# Reading a nanobody interface on PurS

The target is PurS, a phosphoribosylformylglycinamidine synthase subunit from Prochlorococcus: MDQFAVKVFVRLRPSVLDPAGEATKSASIKLGAEGIKSLRIGKMIEVKIEGDGENEVREKIDLLCDRLFANTVIEDYEYSLEKL

The starting binder is a nanobody: QVQLVESGGGSVQAGGSLRLSCAASGKTFDLRTMGWFRQAPGKEREGVAALNLAFGSTYYADSVKGRFTVSLDNAKNTVYLQMNSLKPEDTALYYCAAAESSGFNWENPKRYDYWGQGTQVTVSA

Backbone model:
Amino acid sequence: MDQFAVKVFVRLRPSVLDPAGEATKSASIKLGAEGIKSLRIGKMIEVKIEGDGENEVREKIDLLCDRLFANTVIEDYEYSLEKL
Amino acid sequence: QVQLVESGGGSVQAGGSLRLSCAASGKTFDLRTMGWFRQAPGKEREGVAALNLAFGSTYYADSVKGRFTVSLDNAKNTVYLQMNSLKPEDTALYYCAAAESSGFNWENPKRYDYWGQGTQVTVSA
Repeated sequence: MDQFAVKVFVRLRPSVLDPAGEATKSASIKLGAEGIKSLRIGKMIEVKIEGDGENEVREKIDLLCDRLFANTVIEDYEYSLEKL
Repeated sequence: QVQLVESGGGSVQAGGSLRLSCAASGKTFDLRTMGWFRQAPGKEREGVAALNLAFGSTYYADSVKGRFTVSLDNAKNTVYLQMNSLKPEDTALYYCAAAESSGFNWENPKRYDYWGQGTQVTVSA
């Protein structure tokens, strides 16, 4: 079995309100970071996983992303996969 | 409901170039992935290139890397496939596809919700 490193990026769809992003933007401006036009916060999930080839791992990661890592109604995701 | 219309196919000699267009209409605000697939006679439909609209990432089949480029014109809701250095083995019916989700394995045609009618590309030796 091969080992893979997976990085999953999850963020709210642009049309979805991001209250933490707005609060962080306000705080950043108060700290002197003028010119910030937008600020949005997401998450990155690092996964190490075993599998028989890239396709098997992609099927497992697709399942996890669709059912657990992201709420696909309001979030988008992307992942990268690297064989170790 | 989304409708996809491909154009730009045709015949070209090996080494030539073509640019395919896929115009999307209808409820396009929810689209998160657009991809290009192709099917040659007697072969299964295969992924060629895709664009993750949420993250801006592009993906290519190994057989077309460095020769094909996918791009988006947001103002026109149109995705392009620029095909350079064409080979006879690129001959196929090319389909545009779109999905309301992103991030999934871009090569999996079952993940795409909408499909165009296809446009023929023929590359002669």

The site is a largely acidic surface. The target's strands contribute Phe9, Arg11 and the stretch from Asp76 to Tyr79, a loop adds Arg13, and a helical region carries Asp62 and Asp66.

Every structure and binding verdict here comes from computation, not experiment. Numbering runs sequentially along each chain rather than following an antibody scheme. Each step alters the binder and is compared with the current lead, initially the starting nanobody.

## CDR3 and CDR2 along the strands

Step 1. The binder's Ser102, in CDR3, hydrogen-bonds to the backbone of target Tyr77. What does S102R do?

Prediction: It weakens binding, and no reliable pose emerges. Although arginine complements an acidic surface, it may be too long to sit beside this backbone.

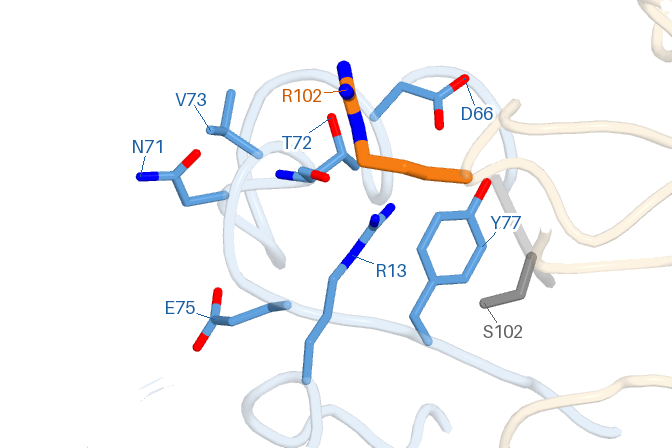
S102R laid onto the earlier pose near target Asp66, Glu75 and Tyr77, with the old side chain gray, the new one orange and target residues blue. Throughout, dashed lines are the polar contacts of just the one model drawn; a bond that most other predictions lack is treated as absent in the text.

Step 2. How does S102N, a shorter polar replacement, fare against the same Tyr77 backbone?

Prediction: This is a poorer binder, with an uncertain placement. Asparagine can hydrogen-bond, so serine's size or hydroxyl geometry probably matters.

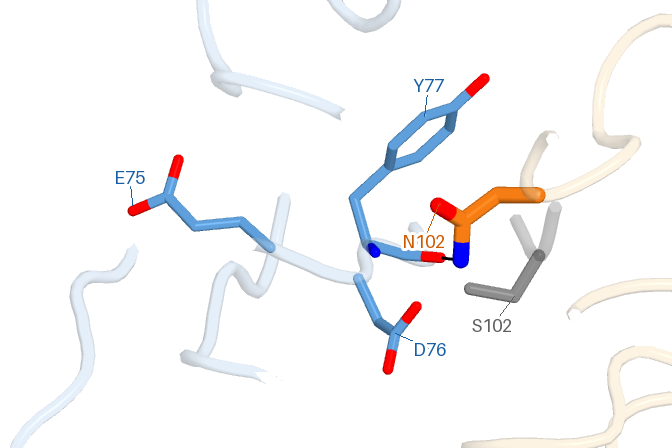
S102N beside target Glu75, Asp76 and Tyr77.

Step 3. Binder Ala54, in CDR2, rests on target Asp76 and bonds through its backbone to Arg11, while Ser102 and Gly103 both bond to the Tyr77 backbone. What follows from A54H, S102M and G103V?

Prediction: Binding becomes less likely, and the model cannot settle on a pose. Losing Ser102 could be enough, though all three substitutions add bulk.

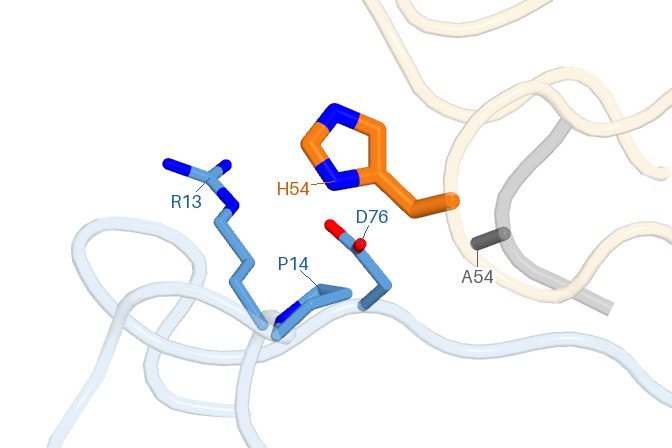
A54H near target Arg13, Pro14 and Asp76.

Step 4. What if A54G simply removes the methyl group resting on target Asp76?

Prediction: Binding is about the same, so the lead stays. The Asp76 packing goes and several neighbouring contacts shift, but Gly54 keeps the backbone bond to target Arg11. The methyl appears dispensable.

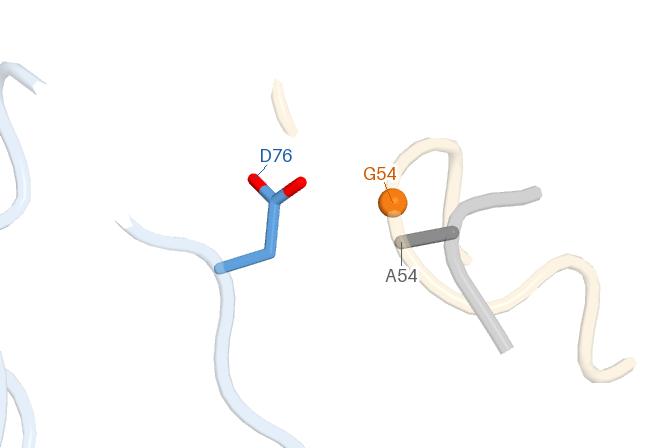
A54G beside target Asp76.

Step 5. Binder Phe55 lies across target Phe9, Arg11, Asp76, Tyr77 and Glu78. Ser57 bonds to Glu78, and Ser101 grazes Arg13. How do F55D, S57R and S101G fare?

Prediction: The variant is a poorer binder and has no dependable pose. One suspect is the exchange of a broad ring for a negative charge beside two target acids.

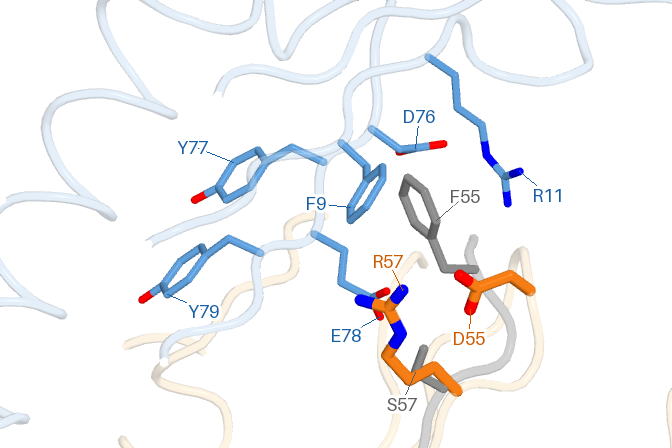
F55D and S57R laid onto the earlier pose by target Phe9, Arg11 and Asp76 to Tyr79.

Step 6. Binder Tyr59 bonds to target Glu78, Ala54 meets Arg11 and Asp76, and Ser102 holds the Tyr77 backbone. What happens with A54V, Y59W and S102F?

Prediction: Together they weaken binding and leave the placement unclear. Two hydrogen-bonding hydroxyls give way to bulky rings, a plausible cost.

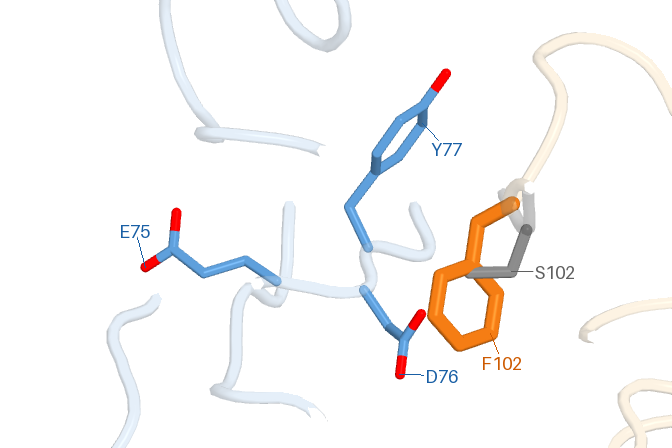
S102F laid onto the earlier pose beside target Glu75, Asp76 and Tyr77.

Step 7. The binder's Phe104, in CDR3, only brushes target Asp62 and Tyr77. What does F104G do?

Prediction: It strengthens binding and becomes the current lead. Gly104 itself makes little contact, but binder Ser102 gains packing and a hydrogen bond with target Asp76, and Arg111 bonds to Tyr77. Binder Asn52 loses its bond to Glu78. Removing an underused ring may let the loop settle.

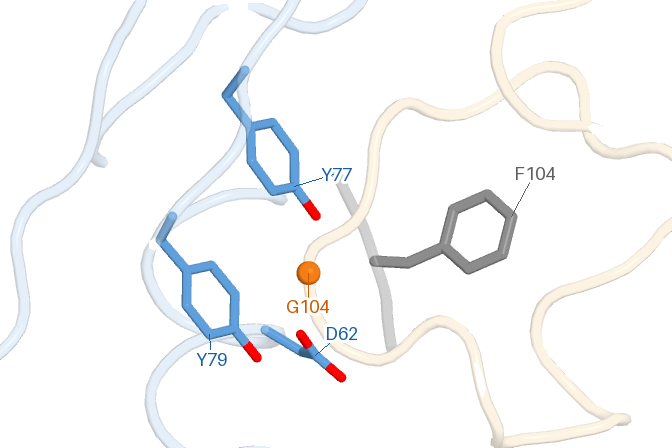
F104G with target Asp62, Tyr77 and Tyr79.

## The three loops around the site

Step 8. In CDR1, binder Arg32 forms a salt bridge with target Asp76 and packs against Arg13 despite their like charges. Phe55 covers the strands and Tyr59 bonds to Glu78. What comes of R32Q, F55D and Y59F?

Prediction: Binding is much less likely, with no trustworthy pose. A positive charge, a ring and a hydroxyl vanish together, so their costs cannot be separated.

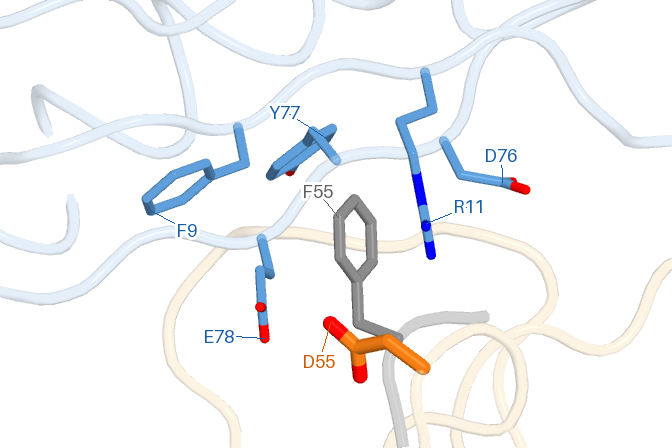
F55D laid onto the earlier pose among target Phe9, Arg11 and Asp76 to Glu78.

Step 9. Binder Asn52 now just grazes target Tyr77 and Glu78, while Arg32 pairs with Asp76 and Phe55 covers the strands. How do the conservative substitutions R32K, N52Q and F55L fare?

Prediction: This is a far poorer binder that the model cannot place reliably. Preserving charge and hydrophobicity seems insufficient when shapes change.

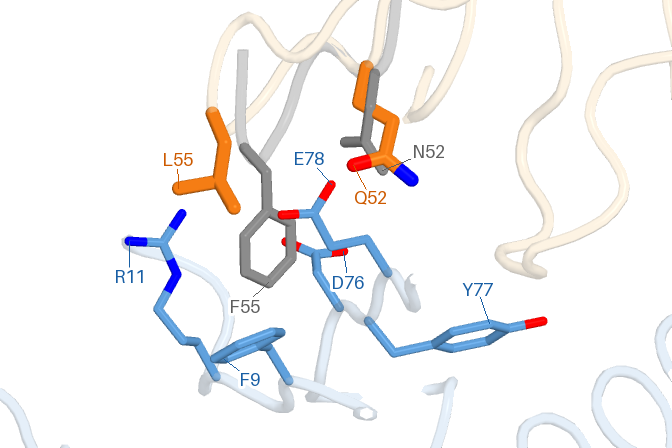
F55L and N52Q laid onto the earlier pose near target Phe9, Arg11 and Asp76 to Glu78.

Step 10. Binder Thr28 and Pro109 have no lasting target contact, and Gly104 brushes Asp62, Tyr77 and Tyr79. What do T28I, G104W and P109E do?

Prediction: They weaken binding sharply, and the pose is unresolved. Bulk at 104 would fit step 7 as an explanation, but losing proline could also reshape CDR3.

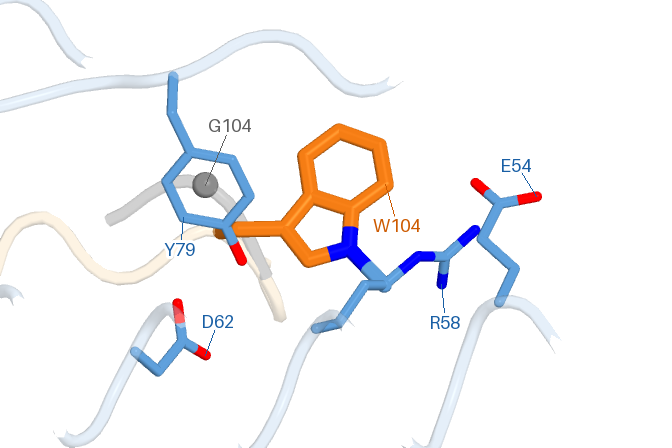
G104W near target Glu54, Arg58, Asp62 and Tyr79.

Step 11. Binder Arg32 and Ala54 both meet target Asp76, and Ser57 bonds to Glu78. What follows from R32H, A54S and S57V?

Prediction: The design is far less likely to bind and lacks a clear pose. Mostly neutral histidine is probably a poor partner for Asp76, and valine's side chain cannot hydrogen-bond.

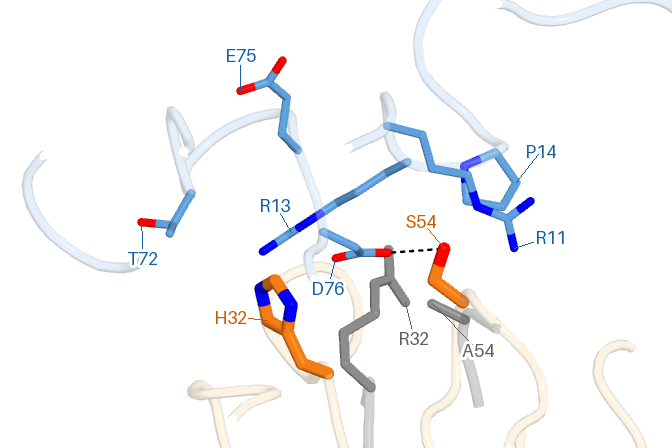
R32H and A54S near target Arg11, Arg13 and Asp76.

Step 12. What does R32Y alone do, replacing the residue that meets target Asp76 and Arg13?

Prediction: It greatly weakens binding, leaving no convincing pose. The salt bridge probably outweighs any repulsion from Arg13.

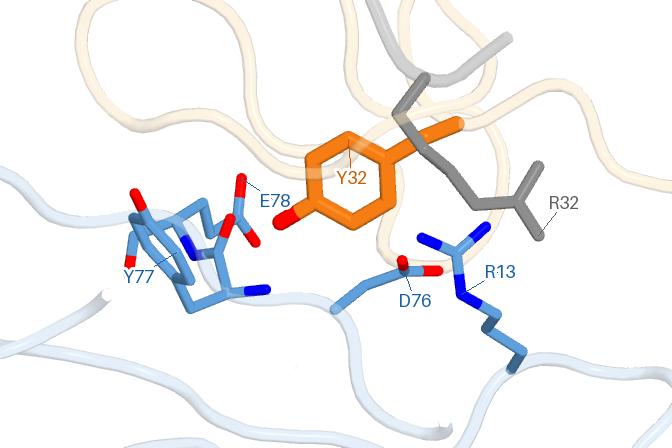
R32Y with target Arg13, Asp76, Tyr77 and Glu78.

Step 13. How does F55L alone fare on the target patch around Phe9 and Arg11?

Prediction: The result is a much poorer binder of uncertain placement. Leucine is hydrophobic too, so the patch likely needs the broad, flat ring.

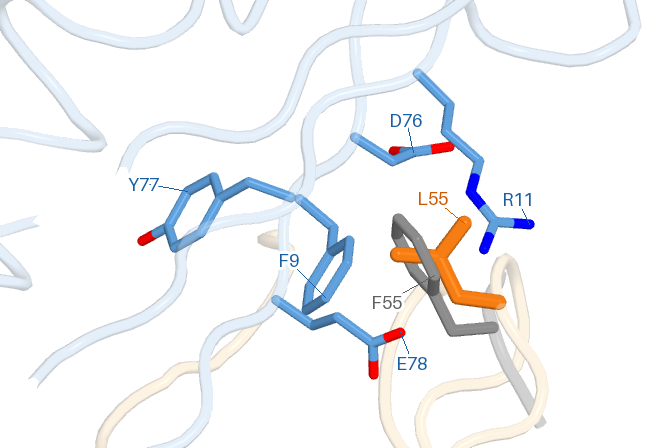
F55L among target Phe9, Arg11 and Asp76 to Glu78.

## CDR3, the helical face and nearby loops

Step 14. Binder Arg111 forms salt bridges with target Asp62 and Asp66 and bonds to Tyr77. Gly103 now only grazes Tyr77, and Ser101 has no regular partner. What do S101K, G103I and R111K do?

Prediction: They strengthen binding greatly and give the new lead. Lys111 pairs with target Glu59 and Asp62, Ile103 touches lightly, and Lys101 stays free. Binder Gly104 gains a backbone bond to Asp62, Asn105 a bond to Glu59, and Asn52 one to the Tyr77 backbone. Binder Glu100 loses its backbone bond to Arg13, and Ser102 lets go of Asp76. CDR3 may fit the helical face better, though no single substitution can be credited.

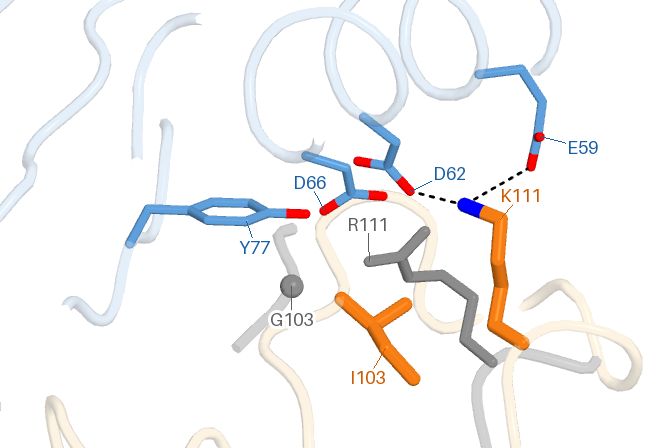
R111K and G103I with target Glu59, Asp62, Asp66 and Tyr77.

Step 15. Binder Asn52 and Ser102 bond to target Tyr77, while Asn105 bonds to target Asn55, Glu59 and Asp62 and packs against Arg58. What comes of N52K, S102Y and N105T?

Prediction: Binding is far less likely. Tyr102 packs along target Tyr77 to Tyr79 and bonds to Glu78, but Lys52 scarcely makes contact and Thr105 keeps only the Glu59 bond. Binder Gly104 and Asn108 lose bonds to Arg58 and Glu59, respectively. The added packing apparently cannot replace this polar network.

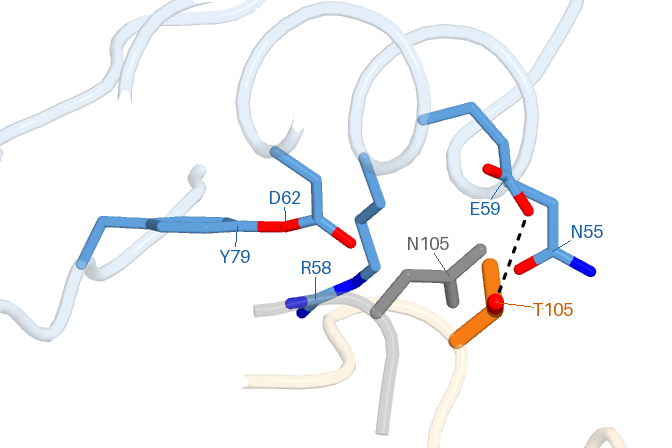
N105T near target Asn55, Arg58, Glu59, Asp62 and Tyr79.

Step 16. Binder Thr33, in CDR1, and Glu107 have no persistent target contact, and Glu100 brushes Arg13. What do T33I, E100Y and E107L do?

Prediction: This better binder becomes the current lead. The new side chains still make little or no contact. Binder Asn105 gains a backbone bond to target Tyr79, while Asn52 loses its Tyr77 bond. These contacts hardly explain the gain, though shedding two negative charges may suit an acidic site.

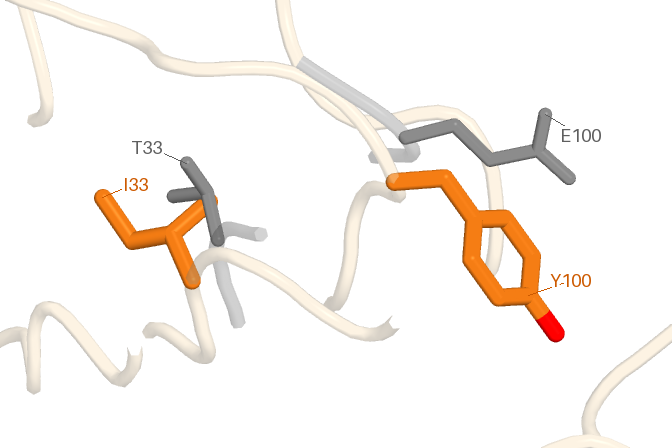
E100Y and T33I, with no target residue close enough to draw.

Step 17. Binder Phe55 covers the strands, Ser102 holds target Tyr77, and Asn105 bonds to the helical face and Tyr79. How do F55S, S102A and N105Y fare?

Prediction: They weaken binding severely, and no firm pose results. Losing the ring at 55 might suffice, but two polar anchors also change.

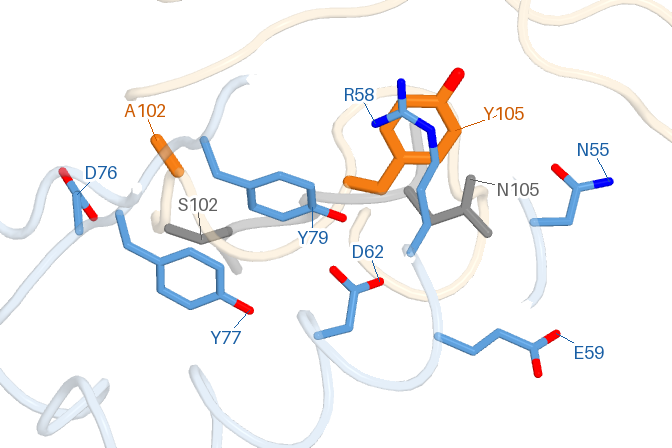
N105Y and S102A with target Arg58, Glu59, Asp62, Tyr77 and Tyr79.

Step 18. Binder Phe55 packs on the strands, with Tyr59 bonded to target Glu78 and Ser102 to Tyr77. What happens with F55T, Y59H and S102Y?

Prediction: This is a much poorer binder without a credible pose. It probably repeats the costs of shrinking 55 and enlarging 102.

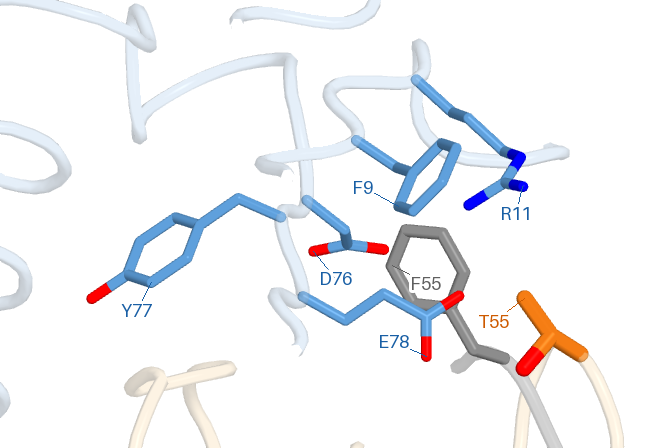
F55T among target Phe9, Arg11 and Asp76 to Glu78.

## What the site asks of a binder

The best design comes from step 16 and carries T33I, E100Y, S101K, G103I, F104G, E107L and R111K. It is a far better predicted binder than the start, with a confidently modelled interface.

Its sequence is: QVQLVESGGGSVQAGGSLRLSCAASGKTFDLRIMGWFRQAPGKEREGVAALNLAFGSTYYADSVKGRFTVSLDNAKNTVYLQMNSLKPEDTALYYCAAAYKSIGNWLNPKKYDYWGQGTQVTVSA

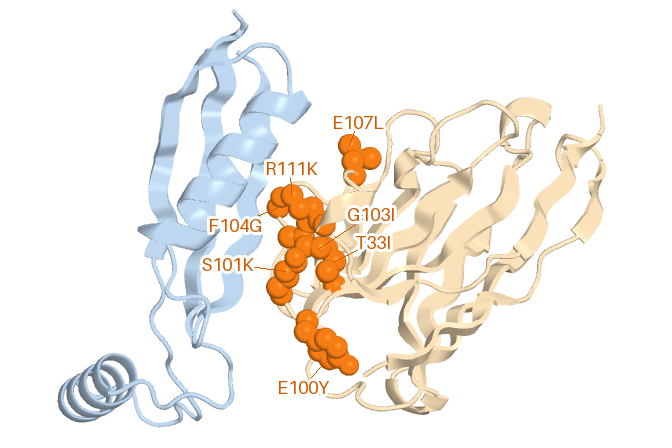
The whole final complex, with the target pale blue, the binder pale orange and side chains that differ from the start as orange spheres.

On the strands, the predictions favor three binder residues, each tested alone: Arg32 to pair with target Asp76, aromatic Phe55 to cover the patch around Phe9 and Arg11, and small Ser102 to bond with the Tyr77 backbone. Position 54 accepts alanine or glycine. The hydroxyls of binder Ser57 and Tyr59 bond to target Glu78, though neither is tested separately.

On the helical face, they favor glycine at binder position 104, whose backbone meets target Arg58 and Asp62. The best design also has Asn105 and Asn108 for hydrogen bonds and Lys111 against target Glu59 and Asp62, although their individual worth is unresolved.

The predictions argue against replacing Arg32, trading the Phe55 ring for a smaller side chain, or adding bulk at 102 or 104. The modelled gains all come from changing lightly engaged positions, in one case together with a swap that keeps the positive charge at 111.